# Reshaping a minibinder's contacts with alpha-ribazole phosphatase

The starting design was a 76-residue minibinder that laid its β-strands against helices and loops of its target, alpha-ribazole phosphatase from Enterobacteriaceae. Every structure and every judgement of binding here came from computation, not experiment.

Target sequence: MRLWLVRHGQTEANTRQLFCGKSESPLTPTGIGQACVVANLLRNVPFDHVLMSERERARHTTQLILQPHHPQPRTSALLNEMDFGAWEMQHHSTLIEQDKQYQAWCADWQHVTPPEGESFAHFTERVAKLALAARSLQADNLLLVSHQGVISQLLAQLLNMPPAAMWHFAIEQGTWSRIDLKGDYATLRYLNNHGNSTHND

Starting binder sequence: MKFYRLPVPEAKELVEELLEEYGGDEDVSVVYARRRKGSDGADLEIYKLGPGEKLPDIDPDKYDVRVYVFNAEEKR

Folding the sequences together gives this model.
């Protein structure tokens, strides 16, 4: 199975460096262009299934990517970004100066939970369920449209890495990545590819 | 990428011209977005238009419309 991974295009929250997990933020003109770049790059990929985050930014990115011959996309909450709770739509610079729980999170991000948000343990468990769901589809070409945190964590888990290794994977907007699954084994074929797809390589 | 903010009647004319010229070109995407006037972005809807499609009837008193044209042959 070829697992195609796309991060949603740039949003207004991204340009303002705001935490944005559960909160909605629209695509910028740059974000629309990034989605159109990916649409062109993936236009000839024969997707069997398309799954996307419930966030509007992922839905709009998916709508721009898909061609008429591609299947209808389905939402999955497993693809949603981490819920940052009380830190949603706030600046890092404001939080680092004013919020003691945020300062504690910066020192120990794996074990400190955003107030009213999602723990890292719950997030990693949810992404583990996503990995199982993707394998169970037994598709030839599966597209996932999601977020930086989910994609990087999914890559770490499929490669049998510790959950904390997720930050070794930079996930760029306006690109596609692919990890190939065969039984319990996974091979990362492309990370942040800017070129046309080679679905037969 | 070219970006236009136009009144709905002018946006309809522009979309018809763009799709006539580019509607079969795989390297060109014609996209429209609409936002309900007075909203904070939660009502933003985005659509890609294919060959033979048209800008739908959109109430110009309720919505702002934006048209985007992306050409993959241009530098990014």
């Amino acid at each position: 199975m070829r697992l195609w991974l796309v991060r949603h295009g740039q949003t207004e929250a991204n340009t303002r460096q705001l935490f944005c997990g559960k909160s909605e933020s629209p695509l910028t003109p740059t974000g629309i262009g990034q989605a159109c770049v990916v649409a062109n790059l993936l236009r000839n990929v024969p997707f069997d299934h398309v799954l996307m985050s419930e966030r509007e930014r992922a839905r709009h990115t998916t709508q721009l990517i898909l061609q008429p011959h591609h299947p209808q996309p389905r939402t999955s909450a497993l693809l949603n970004e981490m819920d940052f709770g009380a830190w949603e739509m706030q600046h890092h610079s404001t939080l680092i100066e004013q919020d003691k729980q945020y300062q504690a999170w910066c020192a120990d991000w794996q074990h400190v939970t955003p107030p009213e948000g999602e723990s890292f343990a719950h997030f990693t468990e949810r992404v583990a369920k996503l990995a199982l769901a993707a394998r169970s589809l037994q598709a030839d070409n599966l597209l996932l449209v999601s977020h930086q945190g989910v994609i990087s964590q999914l890559l770490a888990q499929l490669l049998n890495m510790p959950p904390a290794a997720m930050w070794h994977f930079a996930i760029e907007q306006g690109t596609w990545s692919r990890i190939d699954l065969k039984g319990d084994y996974a091979t990362l074929r492309y990370l942040n590819n800017h070129g046309n797809s080679t679905h037969n390589d | 990428m070219k970006f236009y903010r136009l009144p709905v009647p002018e946006a309809k004319e522009l979309v018809e011209e763009l799709l006539e010229e580019y509607g079969g070109d795989e390297d060109v995407s014609v996209v429209y977005a609409r936002r309900r006037k007075g909203s904070d972005g939660a009502d933003l809807e985005i659509y890609k238009l294919g060959p033979g499609e048209k800008l739908p009837d959109i109430d110009p008193d309720k919505y702002d419309v934006r048209v985007y044209v992306f050409n993959a042959e241009e530098k990014r």

On the binder's third strand, Ile46 sat among target Leu27, Ile32, His60 and Leu64, while Lys48 lay against target Leu64 and hydrogen-bonded to its backbone. From the second strand, Ser29 met target Cys36 and Val31 met target Leu64. The fourth strand placed Tyr68 on target Pro29 and Ile32, and Phe70 on target Cys36 and Val37. In a binder loop, Glu26 formed a salt bridge with target Arg43, and Asp27 hydrogen-bonded to target Asn40.

## Step 1: p.Gly50Phe

With p.Gly50Phe, the binder was predicted to hold the target more firmly. The loop glycine had made no lasting contact, whereas phenylalanine rested on target Gln67 and Pro68. Aromatic rings pack well against proline, and this added surface probably outweighed the loss of binder Lys48's hydrogen bond. The variant became the working design.

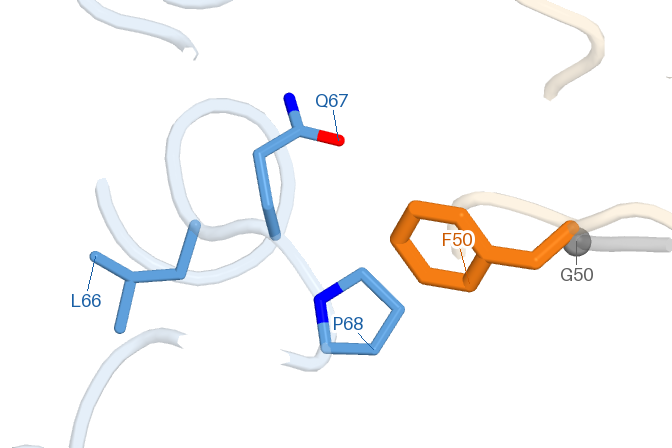
Binder p.Gly50Phe beside target Leu66, Gln67 and Pro68, with the old residue gray, the new one orange and the target's residues blue. The close-ups each come from a single predicted structure, whose polar contacts are dashed; the text counts only contacts that most of the models share.

## Step 2: p.Ser29Tyr/p.Ile46His

Against the target, the p.Ser29Tyr/p.Ile46His form performed far worse in the model than the working design. No reliable placement emerged, so new contacts could not be read. Tyrosine may have crowded target Cys36, or polar histidine may have suited Ile46's largely hydrophobic site poorly. Their effects could not be separated, and both were dropped.

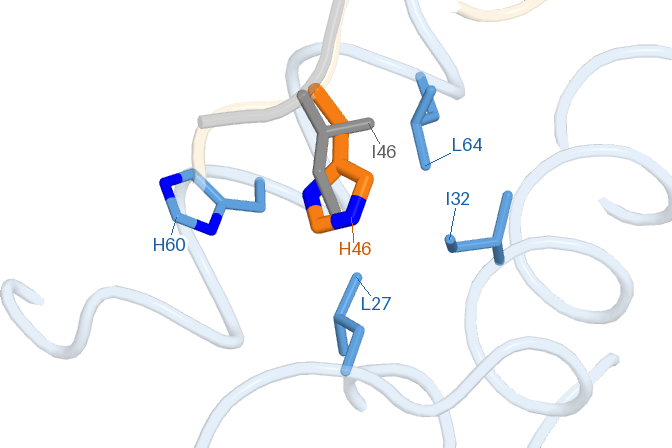
Binder p.Ile46His with target Leu27, Ile32, His60 and Leu64.

## Step 3: p.Lys75Tyr

Carrying p.Lys75Tyr, the modelled complex appeared about as stable as the working design. The lysine, near the binder's C-terminus, had no consistent partner, and tyrosine only grazed target Val37. Binder Met1 gained contact with target Ile32 and Gly33 without evident benefit. Lysine stayed.

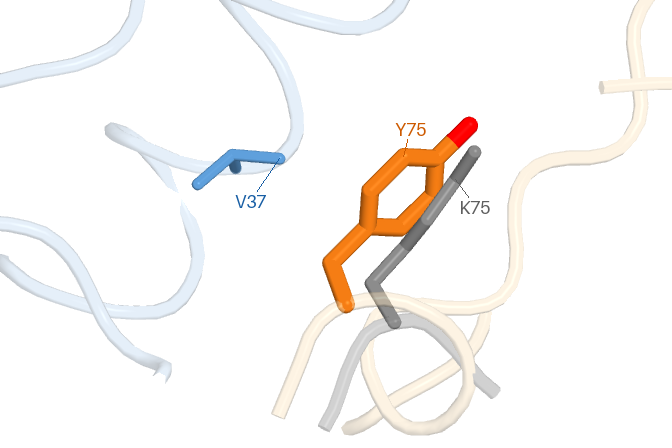
Binder p.Lys75Tyr with target Val37.

## Step 4: p.Lys48Gly/p.Arg76Ala

With p.Lys48Gly/p.Arg76Ala, the binder was expected to hold the target far less firmly. Its position became uncertain. The mutations removed the side chain lying on target Leu64 and the terminal arginine that had hydrogen-bonded to target Asn196. Glycine also tends to destabilize strands, but neither change could be blamed alone. Neither was kept.

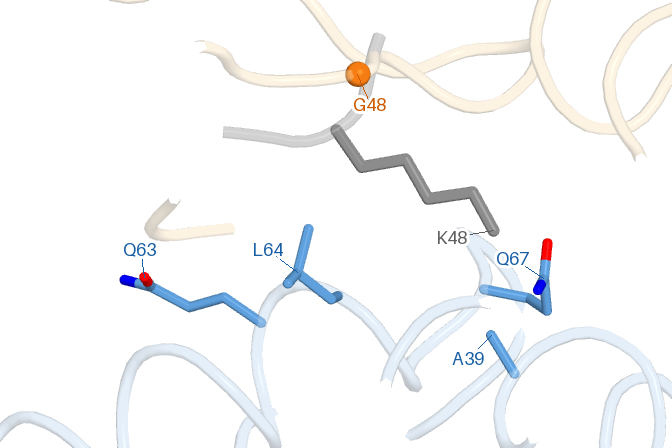
Binder p.Lys48Gly, laid onto the earlier design's pose, with target Ala39, Gln63, Leu64 and Gln67.

## Step 5: p.Leu44Tyr

The p.Leu44Tyr form was computed to perform better against the target than the working design. Leucine, on the third strand, had offered only a backbone hydrogen bond to target His60. Tyrosine packed against target Pro26 and His60 and hydrogen-bonded to the backbone of target Leu27, suggesting that this site suited a ring with a polar tip.

Elsewhere, binder Arg35 gained a salt bridge with target Glu12, binder Met1 met target Gly33, and binder Lys48 recovered its hydrogen bond. An unfavorable approach between binder Glu45 and target Glu56 also disappeared. Against these gains, binder Glu26 and Ser29 lost their packing on target Arg43 and Cys36, respectively. The mutation was carried forward.

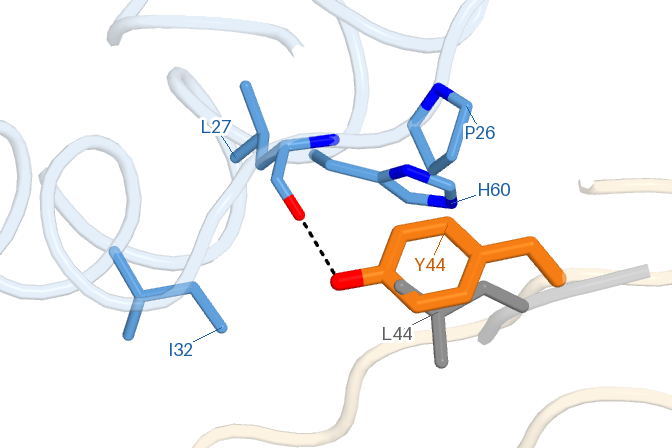
Binder p.Leu44Tyr with target Pro26, Leu27, Ile32 and His60.

## Step 6: p.Phe3Glu/p.Asp27Asn

Carrying p.Phe3Glu/p.Asp27Asn, the predicted complex appeared more stable than the working design. On the binder's first strand, Phe3 had made no regular contact, and Glu3 merely brushed target Pro29. Binder Asn27 kept aspartate's hydrogen bond to target Asn40, while its neighbor Glu26 again lay against target Arg43. Removing one of two adjacent negative charges may have settled the loop, but the contacts did not single out either mutation. Both joined the working design.

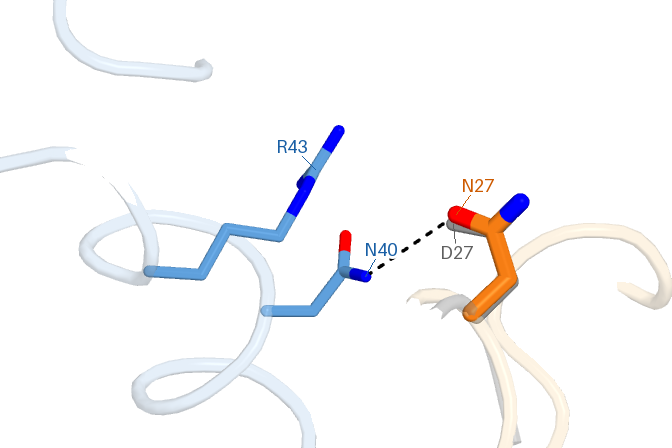
Binder p.Asp27Asn with target Asn40 and Arg43.

## Step 7: p.Ala72Leu

With p.Ala72Leu, the binder held the target less firmly in the prediction. Both residues touched target Asn40 from a loop. Binder Ser29 and Phe70 gained contacts with target Cys36 and Gly33, respectively, but binder Met1 left that glycine and binder Asn27 lost its hydrogen bond. The bulkier leucine seemed to shift the interface without finding a new partner, and alanine stayed.

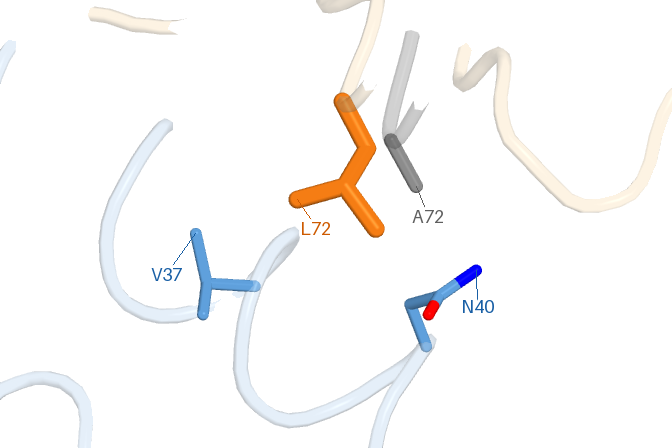
Binder p.Ala72Leu with target Val37 and Asn40.

## Step 8: p.Lys48Val

Against the target, the p.Lys48Val form was predicted to perform far worse than the working design. It could not be placed with confidence. Valine favors strands, but it is short and its side chain cannot donate a hydrogen bond, so it probably could not reproduce lysine's contacts with target Leu64. The mutation was discarded.

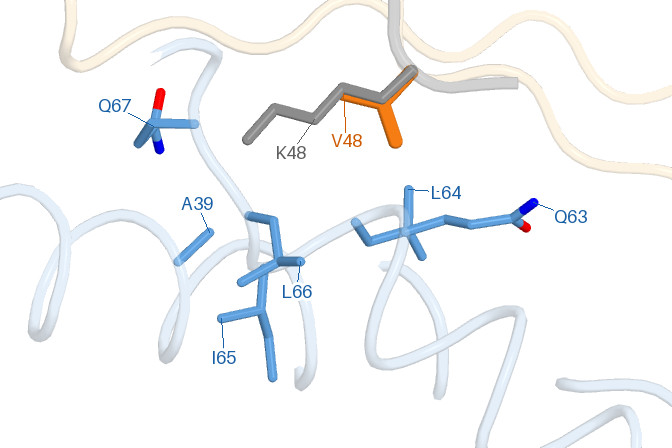
Binder p.Lys48Val, superimposed on the earlier design's pose, with target Ala39 and Gln63 through Gln67.

## Step 9: p.Phe50Arg

Carrying p.Phe50Arg, the computed complex appeared roughly as stable as the working design. Arginine rested on target Pro68 as phenylalanine had, although binder Asn27 lost its hydrogen bond to target Asn40. This loop position apparently needed reach and packing surface more than an aromatic ring. Phenylalanine was retained.

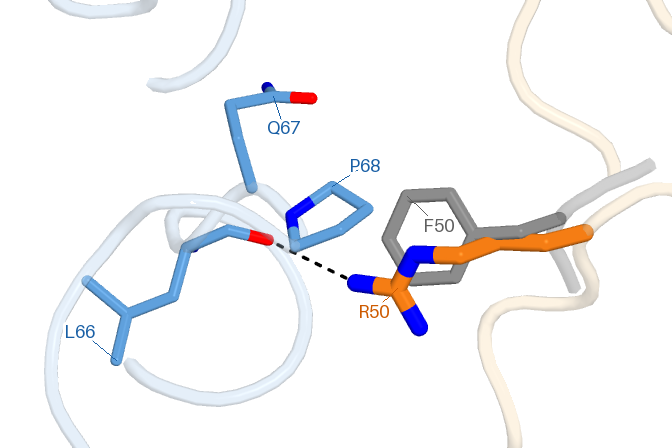
Binder p.Phe50Arg with target Leu66, Gln67 and Pro68.

## Step 10: p.Asn27Ser

With p.Asn27Ser, the binder was predicted to hold the target about as firmly. The shorter serine gave up the hydrogen bond and scarcely reached target Asn40, and binder Glu26 lost both its packing and its salt bridge with target Arg43. These polar loop contacts therefore seemed to contribute little, perhaps because water competes for them. Asparagine remained.

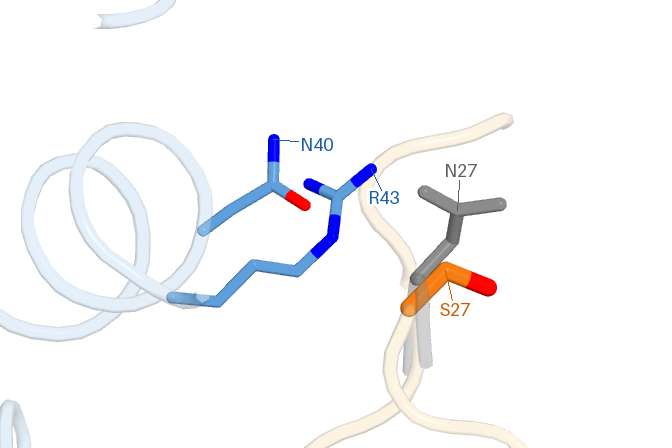
Binder p.Asn27Ser with target Asn40 and Arg43.

## Step 11: p.Tyr68His

In the model, the p.Tyr68His form performed worse against the target than the working design. Histidine met the same target residues, Pro29 and Ile32, so the contacts alone did not explain the decline. A smaller, more polar ring plausibly covered these nonpolar side chains less well. The fourth strand kept its tyrosine.

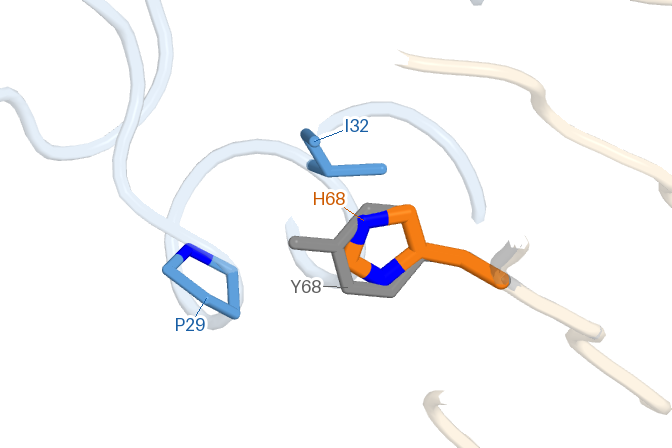
Binder p.Tyr68His with target Pro29 and Ile32.

## Step 12: p.Lys48Phe

Carrying p.Lys48Phe, the modelled complex appeared far less stable than the working design. No dependable arrangement was found. Phenylalanine offered ample hydrophobic surface, but a rigid ring probably could not follow lysine's flexible path along target Leu64, and it had no donor for that residue's backbone. Lysine stayed.

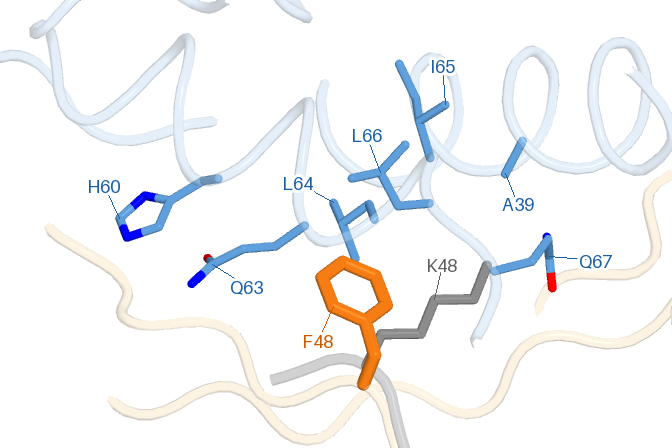
Binder p.Lys48Phe, laid onto the earlier design's pose, with target Ala39, His60 and Gln63 through Gln67.

## Step 13: p.Ile46Gln

With p.Ile46Gln, the binder was computed to hold the target far less firmly. It no longer had a well-defined position. Isoleucine had nestled among target Leu27, Ile32, His60 and Leu64, where a polar amide would probably shed water without finding enough hydrogen-bond partners. The mutation was rejected.

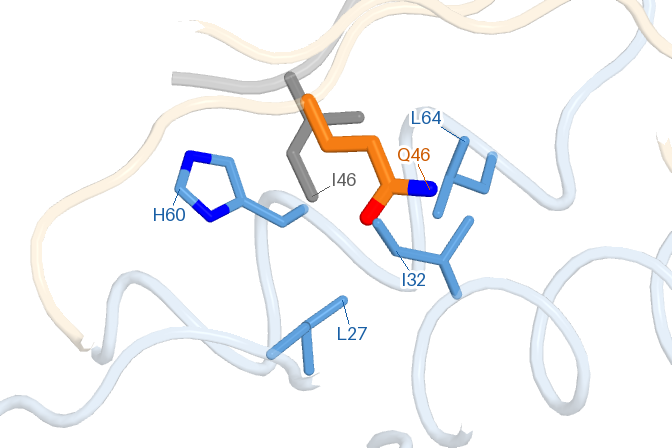
Binder p.Ile46Gln, superimposed on the earlier design's pose, with target Leu27, Ile32, His60 and Leu64.

## Step 14: p.Glu45Trp/p.Ile46Phe

Against the target, the p.Glu45Trp/p.Ile46Phe form was expected to perform far worse than the working design. Binder Glu45 had formed a salt bridge with target Arg59 and a hydrogen bond with target His60. Tryptophan instead lay across target Glu56, Arg59 and His60 and hydrogen-bonded to target Gln63.

Binder Phe46 still met target Ile32 and His60, adding a backbone hydrogen bond to the latter, but lost target Leu27 and Leu64. Binder Val31 also left target Leu64, and the surrounding contacts shifted as in step 7. The larger rings may have propped the sheet away from the hydrophobic patch, though neither was tested alone. Both were dropped.

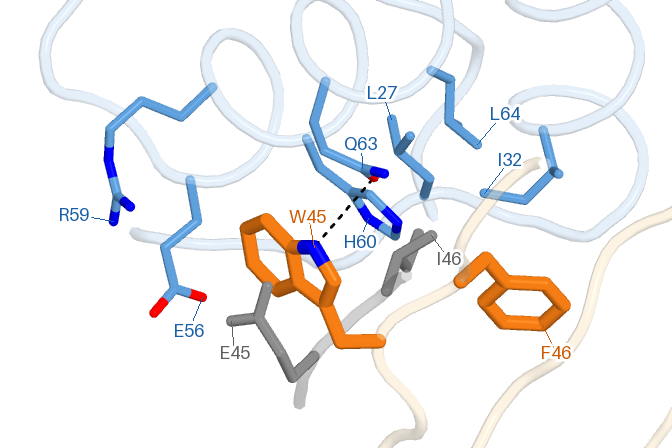
Binder p.Glu45Trp/p.Ile46Phe with target Leu27, Ile32, Glu56, Arg59, His60, Gln63 and Leu64.

## Step 15: p.Lys48Ile

Carrying p.Lys48Ile, the predicted complex appeared far less stable than the working design. Its geometry was too uncertain to interpret, and lysine was kept. Together with valine and phenylalanine, isoleucine suggested that hydrophobicity could not replace lysine's length, flexibility and charged tip. The hydrogen bond to target Leu64 was unlikely to be the whole reason, since step 1 had improved while losing it.

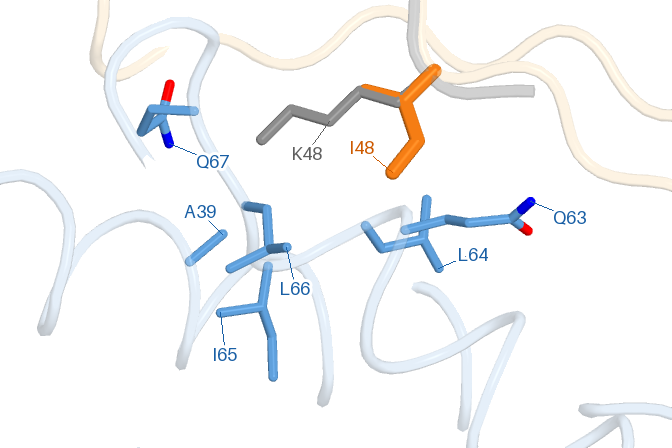
Binder p.Lys48Ile, laid onto the earlier design's pose, with target Ala39 and Gln63 through Gln67.

## Step 16: p.Ser29Ile

With p.Ser29Ile, the binder held the target far less firmly in the model. Serine had lightly touched target Cys36, while isoleucine found no stable contact. Binder Val30 now met target Leu64 and binder Arg34 paired with target Glu12, but binder Met1 left target Ile32 and Gly33, and binder Glu26 stopped packing against target Arg43. A branched side chain on the second strand may have forced the binder to sit differently. Serine stayed.

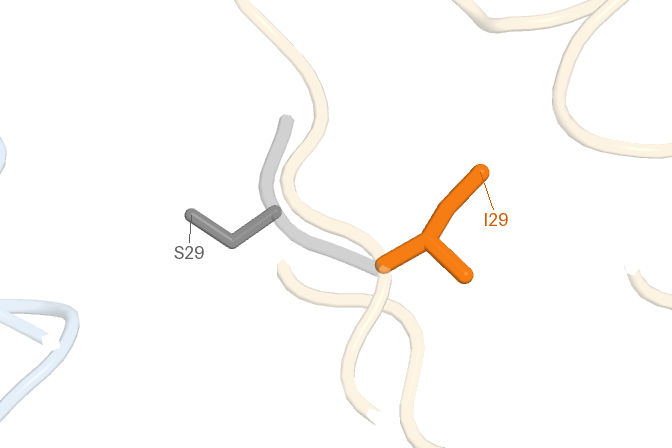
Binder p.Ser29Ile, with the old binder laid onto the new pose and no target residue near enough to be drawn.

## The resulting design

The best design combined p.Phe3Glu/p.Asp27Asn/p.Leu44Tyr/p.Gly50Phe, from steps 1, 5 and 6. It was predicted to bind far better than the starting design, with a confidently modelled interface.

Final binder sequence: MKEYRLPVPEAKELVEELLEEYGGDENVSVVYARRRKGSDGADYEIYKLFPGEKLPDIDPDKYDVRVYVFNAEEKR

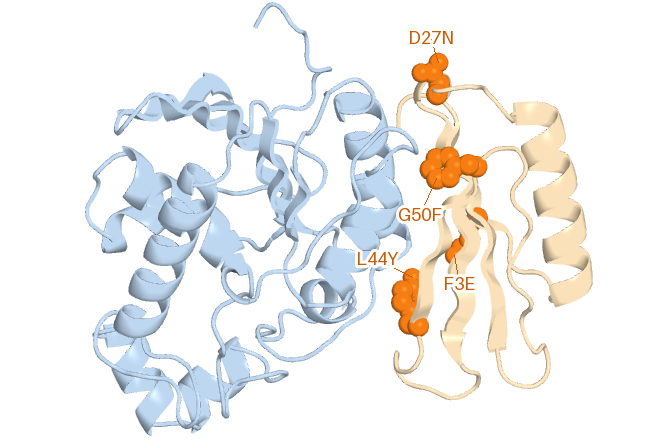
The whole final complex, with the target pale blue, the binder pale orange and the side chains that differ from the start as orange spheres.

## What this target wants from a binder

The predictions favored an interface centered on the binder's third strand. Position 46 suited a branched aliphatic side chain among target Leu27, Ile32, His60 and Leu64. Position 48 suited a long, flexible lysine along target Leu64, and position 44 a tyrosine that could both pack and hydrogen-bond. Around this center, tyrosine was preferred to histidine at binder position 68, while either phenylalanine or arginine at position 50 could cover target Pro68.

The binder's edges were more tolerant, with serine at 27 or tyrosine at 75 making little computed difference. The predictions disfavored a polar residue at binder position 46, hydrophobic replacements at 48, large rings at 45 and 46 together, and added bulk at the small residues 29 and 72.